Engineer: What is the target, and where is its site?

Analyst: It is a carrier domain-containing protein, and the site spans a helical stretch and neighboring loops. Structures here are predicted, and every binding outcome is computed from them rather than measured.

Engineer: The target sequence is: MTALDMIREDLRTLLHDKGAQTGEINADTPLLNGPYDIDSLDLATLVVTLEEKTGLTPFANGFVLFHTAGELAALFGG

The starting antibody Fv is: VH: QVQLQQSGPELVRPGASVKISCKASGYEVEYYPINWVKQRPGQGLEWIGWIFISNGKTKYNEKFKGKATLTVDKSSSTAFMQLSSLTSEDSAVYFCATMILLPFAYWGQGTTVTVSS VL: DIVMTQAAFSNPVTLGTSASISCRSSKSIVNSFGQILLYWYLQRPGQSPQLLIYRVSKRASGVPDRFSGSGSGTDFALRISRVEAEDVGVYYCGQLLDGIYTFGTGTKLELK

A model of the two together, with the target as the first chain:
Amino acid sequence: MTALDMIREDLRTLLHDKGAQTGEINADTPLLNGPYDIDSLDLATLVVTLEEKTGLTPFANGFVLFHTAGELAALFGG
Amino acid sequence: QVQLQQSGPELVRPGASVKISCKASGYEVEYYPINWVKQRPGQGLEWIGWIFISNGKTKYNEKFKGKATLTVDKSSSTAFMQLSSLTSEDSAVYFCATMILLPFAYWGQGTTVTVSS
Amino acid sequence: DIVMTQAAFSNPVTLGTSASISCRSSKSIVNSFGQILLYWYLQRPGQSPQLLIYRVSKRASGVPDRFSGSGSGTDFALRISRVEAEDVGVYYCGQLLDGIYTFGTGTKLELK
């Protein structure tokens, strides 16, 4: 299971839980201010969930920018 | 380096409005929202809301709907908060802060608003 | 409608000893993923708040290991071992559930 697959699964769960529309999520899909109703709380939750699933902590040494699902996946091993 | 530079102190009369600013730099400001937080003298912190500089999308604490209005100027990477119908309860230090993955990891220096008759 | 409660003052501490600051929520702040997005901030006199601890127990970048956080459900604590003069200030807990940030009332740490 790739990191992008984990991101897709977790975003679908987040969107479903809040009754929001879901759809295609690919590597170039923006997370914030994108096609889906994802706010900064959802993004924080997603990151924490990925850290728990992967055991990786790419933000432990500070600020790392990302915008898309693919960019986030790359931080967690792709 | 992340910087949030706020406008200077404001002295205003009851019933008036005031608009304060927060200029963001040192990161990709269009992607992460700017939060506003109120601190009254001798009291704790209250979250007011957030705004995205890129498109002006907002979320408000219900307590502050009708009191605070958040806007942006994308070209200058500046967020604004207007406080309307000012009373003594609005006298406070107002902070902007950013949530770049961690809630409120970077804070502006604060803007003191004093409402006096 | 979540209220985060802190005592206004900690017990005064002697430099080099430990301090503990409590924070209680009015109800469980565990989200649907089983996570607790609870944070600790220090506001030193005349300064902006500084993030110390995130997700209950994780230290923010540059925060000394003498700061530690713990807790679950509704009861949370920040522990400061070997208190230093620069640790004086007001400590706030904050929580993020359902898109709403709620701060505690603040606890002032004082030296004897």
């Amino acid at each position: 299971m790739t990191a992008l697959d984990m991101i897709r699964e977790d975003l679908r769960t987040l969107l479903h839980d809040k009754g929001a529309q879901t759809g295609e999520i690919n590597a170039d899909t923006p997370l914030l201010n994108g096609p889906y109703d994802i706010d900064s709380l959802d993004l924080a939750t997603l990151v924490v969930t990925l850290e728990e699933k992967t055991g990786l902590t790419p933000f432990a040494n500070g600020f790392v920018l990302f915008h898309t699902a693919g960019e986030l996946a790359a931080l967690f091993g792709g | 380096q992340v910087q949030l530079q706020q406008s200077g102190p404001e002295l205003v009369r009851p019933g008036a409005s005031v608009k304060i600013s927060c200029k963001a730099s040192g990161y990709e400001v269009e992607y992460y929202p700017i939060n506003w937080v109120k601190q009254r003298p001798g009291q704790g912190l209250e979250w007011i809301g957030w705004i995205f500089i890129s498109n002006g999308k907002t979320k408000y604490n219900e307590k502050f709907k009708g009191k605070a209005t958040l806007t942006v100027d994308k070209s200058s990477s500046t967020a604004f908060m207007q406080l309307s119908s000012l009373t003594s309860e609005d006298s406070a230090v107002y902070f902007c802060a950013t949530m770049i993955l961690l809630p409120f990891a970077y804070w502006g220096q604060g803007t003191t608003v004093t409402v006096s008759s | 409608d979540i209220v985060m409660t802190q005592a206004a003052f900690s017990n005064p501490v002697t430099l080099g000893t430990s301090a503990s600051i409590s924070c209680r929520s009015s109800k469980s702040i565990v989200n649907s993923f089983g996570q607790i997005l609870l944070y600790w901030y220090l506001q030193r006199p005349g300064q902006s708040p500084q993030l110390l601890i995130y997700r209950v127990s994780k230290r923010a970048s540059g925060v000394p290991d003498r700061f530690s956080g713990s807790g679950s459900g509704t009861d949370f604590a920040l522990r400061i071992s070997r208190v230093e003069a620069e640790d004086v200030g007001v400590y706030y807990c904050g929580q993020l559930l359902d898109g709403i940030y709620t701060f505690g009332t603040g606890t002032k740490l004082e030296l004897k």

Numbering runs sequentially along each chain. H: marks the heavy chain and L: the light; unprefixed residues are the target's. What does the first step, H:Y27F, do?

Analyst: The modelled interaction gets weaker. H:Tyr27, in CDR-H1, only grazes Phe63, which hardly explains why losing its hydroxyl leaves no reliable pose.

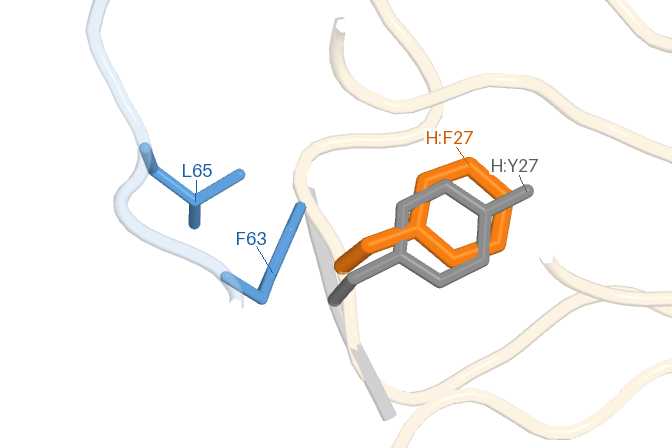
H:Y27F, overlaid on the earlier pose near Phe63 and Leu65, with the old side chain gray, the new orange and target residues blue. These views use one predicted model apiece and draw its polar contacts as dashes; only those that persist from model to model count as bonds in the text.

Engineer: And H:Y31I+L:D98V?

Analyst: Predicted binding is about level. H:Ile31 packs on Leu65 where tyrosine met His67. In CDR-L3, aspartate skimmed Leu41, while L:Val98 reaches Asp17 and Lys18. H:Glu28 loses its hydrogen bond to His67 as L:Gln35 gains one to Glu52, so gains and losses may cancel. The start remains the running best.

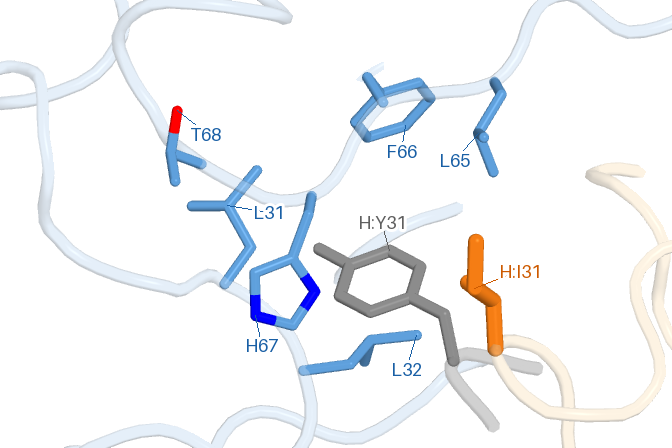
H:Y31I near Leu32, Leu65 and His67.

Engineer: What about L:G99F?

Analyst: It is predicted to boost binding and becomes the running best. Glycine scarcely reached Leu41, whereas the ring packs against it, probably burying hydrophobic surface. The pose also shifts: H:Tyr31 leaves His67 for Asn33 and forms a backbone hydrogen bond to Ser40.

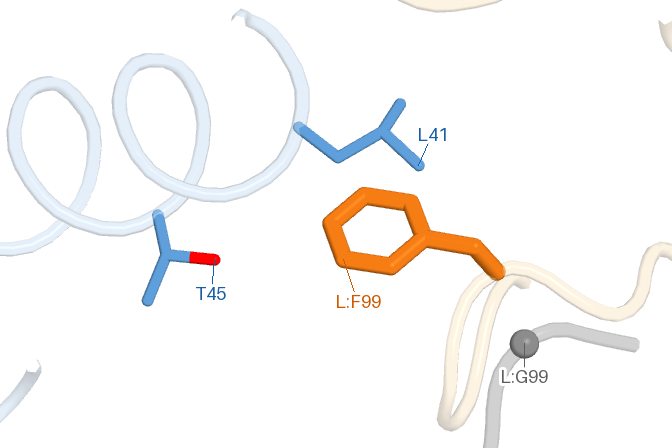
L:G99F near Leu41 and Thr45, with the old binder overlaid on the new pose.

Engineer: How does H:I100Y fare?

Analyst: It is computed to be unfavorable, and is dropped. H:Ile100, in CDR-H3, packs on Phe63; with tyrosine, no dependable pose emerges, so contacts cannot explain the loss.

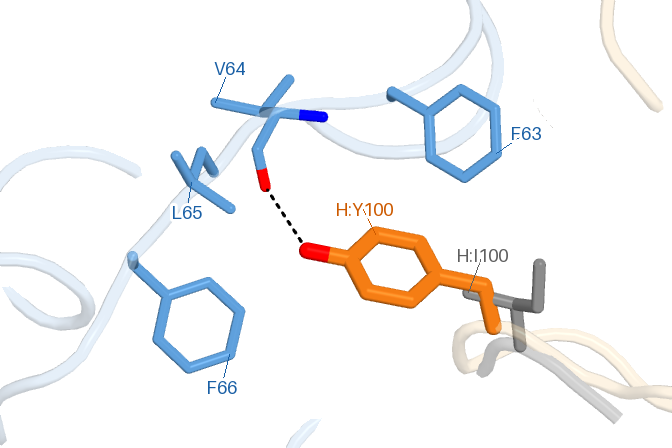
H:I100Y near Phe63 and Leu65.

Engineer: And H:Y31H?

Analyst: The modelled interaction hardly changes, so tyrosine stays. Histidine keeps the Leu32 packing and the backbone bond to Ser40, and hydrogen-bonds to Asn33 where tyrosine packed against it, apparently an even trade.

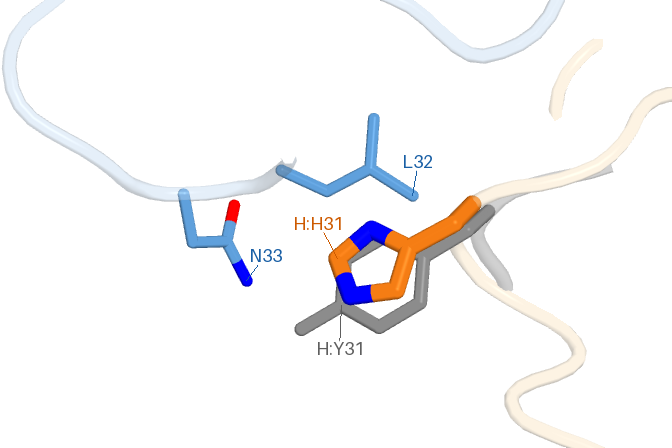
H:Y31H beside Leu32 and Asn33.

Engineer: What happens with H:M99L+L:F99G?

Analyst: The pair is predicted to diminish binding and is discarded. Both original side chains pack on Leu41, and the variant's pose is uncertain. Removing the helpful ring is a plausible cause, but leucine's share is unknown.

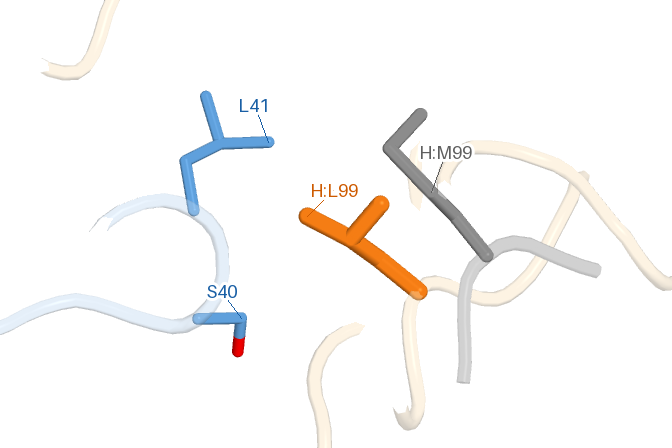
H:M99L near Ser40 and Leu41.

Engineer: And H:Y32N+L:S61L?

Analyst: The modelled interaction weakens, so neither is kept. H:Tyr32 packed on Ser40 and Phe63, while L:Ser61, in CDR-L2, touched Asn61 and made a backbone hydrogen bond with Ala60. Small, polar asparagine may cover Phe63 poorly, but without a trustworthy pose either change could be responsible.

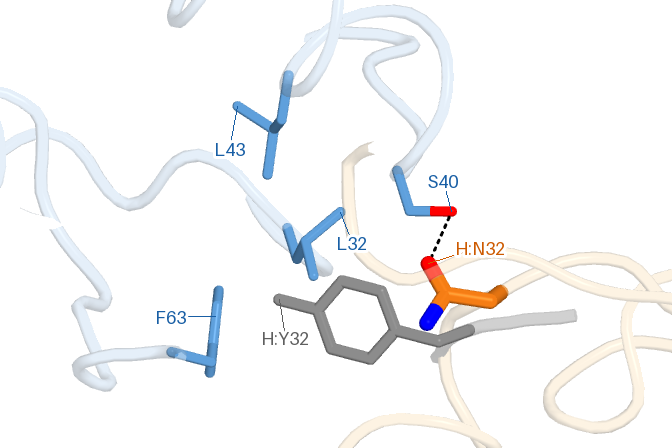
H:Y32N near Leu32, Ser40 and Phe63.

Engineer: What does L:F33T+L:F99P do?

Analyst: It is computed to be strongly unfavorable, and is set aside. L:Phe33, in CDR-L1, lay against Leu14 and Thr45, and L:Phe99 against Leu41. No convincing pose remains, perhaps because the smaller replacements give up too much nonpolar packing.

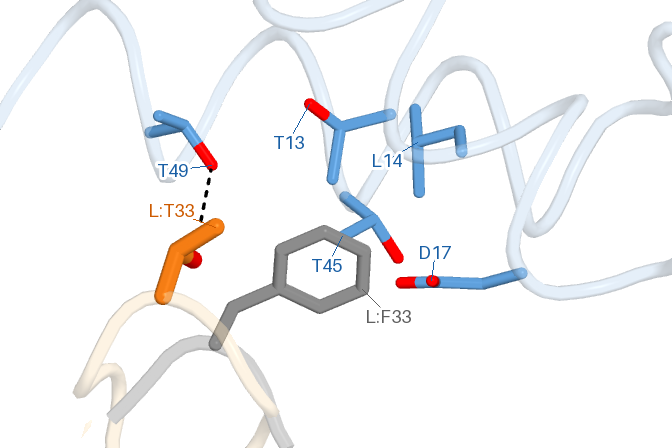
L:F33T near Leu14 and Thr45.

Engineer: How about H:S54Y+H:P103R?

Analyst: The modelled interaction gets stronger, making this the running best. Neither old residue had a lasting target contact. H:Tyr54, in CDR-H2, just brushes Asp39, while H:Arg103 forms a salt bridge with Glu51. Nearby, H:Leu102 now packs on Ala44 and H:Phe104 on Phe63, which H:Tyr32 leaves. Charge pairing and CDR-H3 packing look the likelier causes, though neither change is isolated.

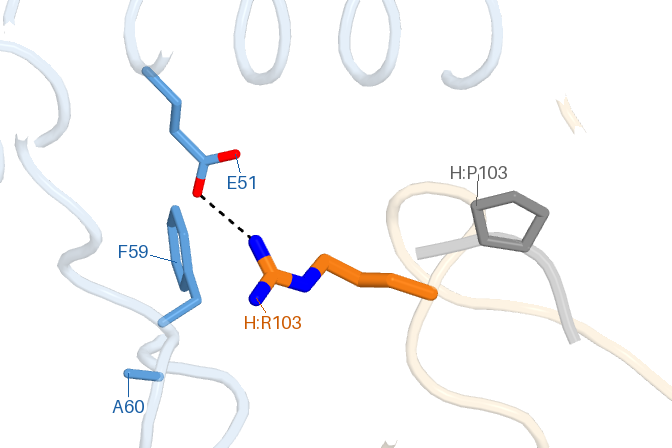
H:P103R near Glu51 and Phe59.

Engineer: And H:Y31T?

Analyst: It is computed to be roughly neutral, and is not adopted. Threonine gives up the Leu32 and Asn33 contacts but keeps the backbone bond to Ser40, suggesting that this side chain matters little.

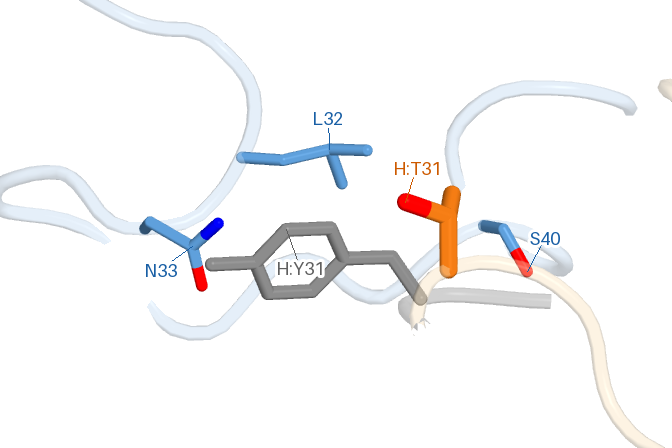
H:Y31T near Leu32, Asn33 and Ser40.

Engineer: What comes of H:L101Y+H:L102I?

Analyst: Predicted binding diminishes sharply, so both leucines stay. H:Leu101 nestles among hydrophobic Leu43, Val47, Phe59, Phe63 and Phe66; tyrosine keeps these except Leu43. H:Ile102 still touches Ala44, and L:Arg55 gains a salt bridge with Glu52. These contacts do not explain so large a loss.

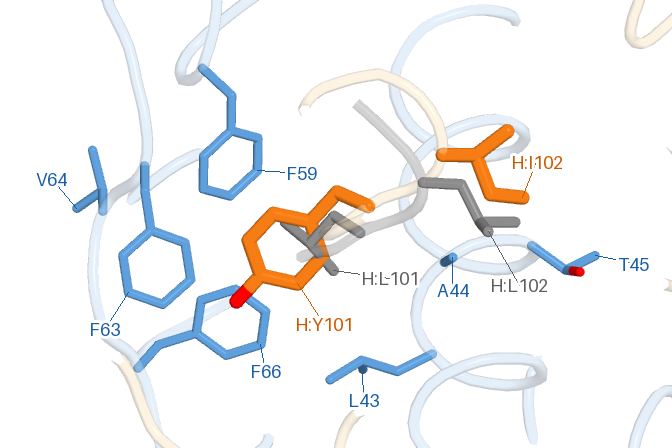
H:L101Y+H:L102I near Leu43, Ala44 and Phe63.

Engineer: And H:L101Y+H:L102H?

Analyst: The modelled interaction is about as strong as the running best, which stands. Tyrosine again loses Leu43 and L:Arg55 again gains Glu52, but H:His102 packs on Val48 as well as Ala44. Only H:102 differs from the previous step, so isoleucine's branching near the backbone may fit badly, or histidine may offset a cost of tyrosine.

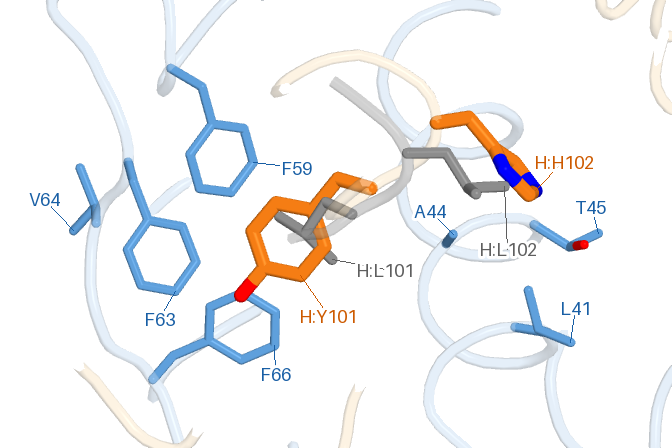
H:L101Y+H:L102H near Ala44, Phe59 and Phe63.

Engineer: What about H:R103H+L:F99L?

Analyst: That is computed to be unfavorable and goes no further. The salt bridge to Glu51 becomes a hydrogen bond from mostly neutral histidine. L:Leu99 fails to hold the Leu41 contact, which H:Phe52 also loses. Either the lost charge or the lost packing could account for it.

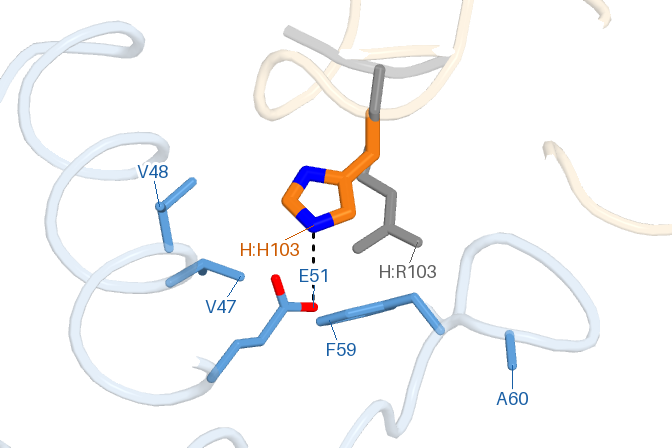
H:R103H near Val48 and Glu51.

Engineer: And H:I100Y+L:Q35R?

Analyst: The pair is predicted to boost binding greatly and becomes the running best. H:Tyr100 packs on Phe63 as isoleucine did. L:Arg35 keeps glutamine's Val48 packing, and adds a hydrogen bond to Thr49 and a salt bridge with Glu52. Since H:I100Y alone was unfavorable earlier, arginine is the likelier source, though the background has changed and its effect is not isolated.

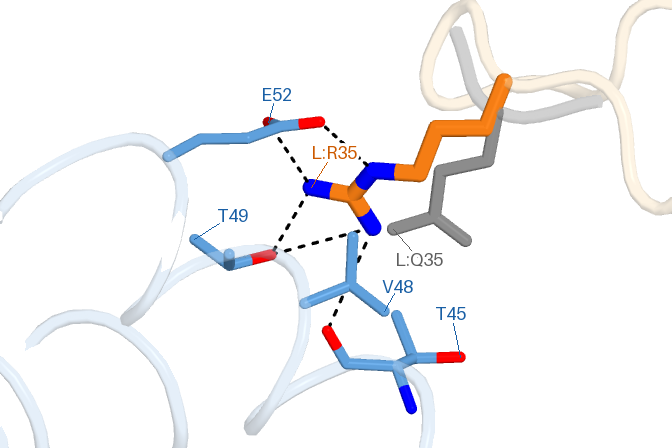
L:Q35R near Val48, Thr49 and Glu52.

Engineer: How does H:Y27F+H:L101I fare?

Analyst: The modelled interaction gets weaker, so both are dropped. H:Phe27 packs on Leu65 and Phe66 but lacks tyrosine's hydrogen bond to the Phe66 backbone. H:Ile101 gains Ala44 while losing Leu43 and Phe66, suggesting a poorer fit. Either could contribute.

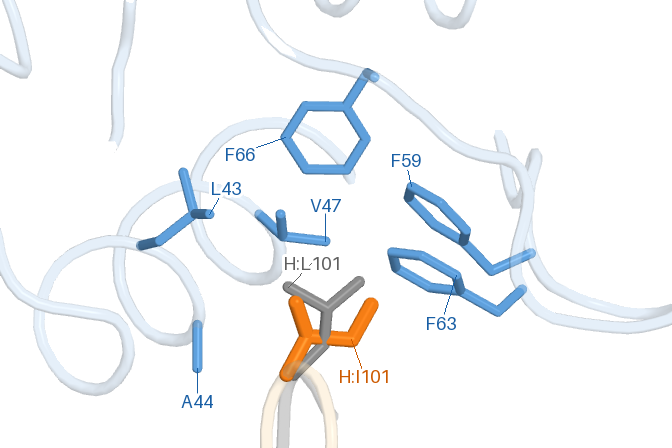
H:L101I among Leu43, Ala44, Val47 and Phe66.

Engineer: Which design is best overall?

Analyst: The one carrying H:S54Y+H:I100Y+H:P103R+L:Q35R+L:G99F. Its interface is confidently modelled, and its predicted binding is far stronger than the start's.

Its sequence is: VH: QVQLQQSGPELVRPGASVKISCKASGYEVEYYPINWVKQRPGQGLEWIGWIFIYNGKTKYNEKFKGKATLTVDKSSSTAFMQLSSLTSEDSAVYFCATMYLLRFAYWGQGTTVTVSS VL: DIVMTQAAFSNPVTLGTSASISCRSSKSIVNSFGRILLYWYLQRPGQSPQLLIYRVSKRASGVPDRFSGSGSGTDFALRISRVEAEDVGVYYCGQLLDFIYTFGTGTKLELK

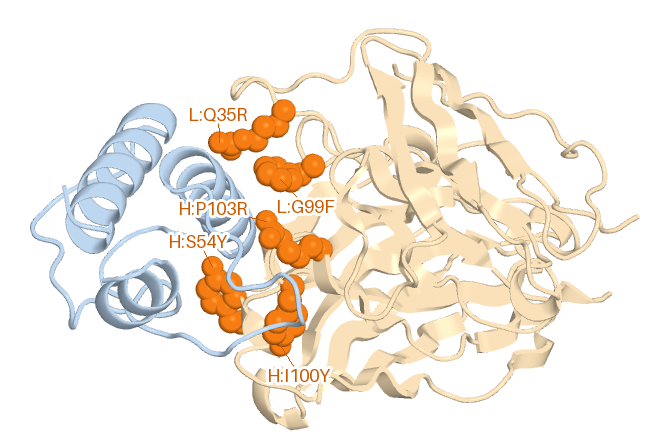
The final complex, with the target pale blue, the binder pale orange and changed side chains as orange spheres.

Engineer: So what does this target want from a binder?

Analyst: The predictions favor hydrophobic packing bordered by positive charge. That means leucine at H:101 in the patch around Val47, Phe59 and Phe63, phenylalanine at L:99 over Leu41, and arginines at H:103 and L:35 facing Glu51 and Glu52, alongside L:Arg55. They also favor retaining H:Tyr27 with its hydroxyl, while H:31 tolerates several side chains. They disfavor shrinking L:Phe99, H:Tyr32 or L:Phe33, and isoleucine at H:101 or H:102, although those warnings, like the support for the new arginines, rest largely on paired changes.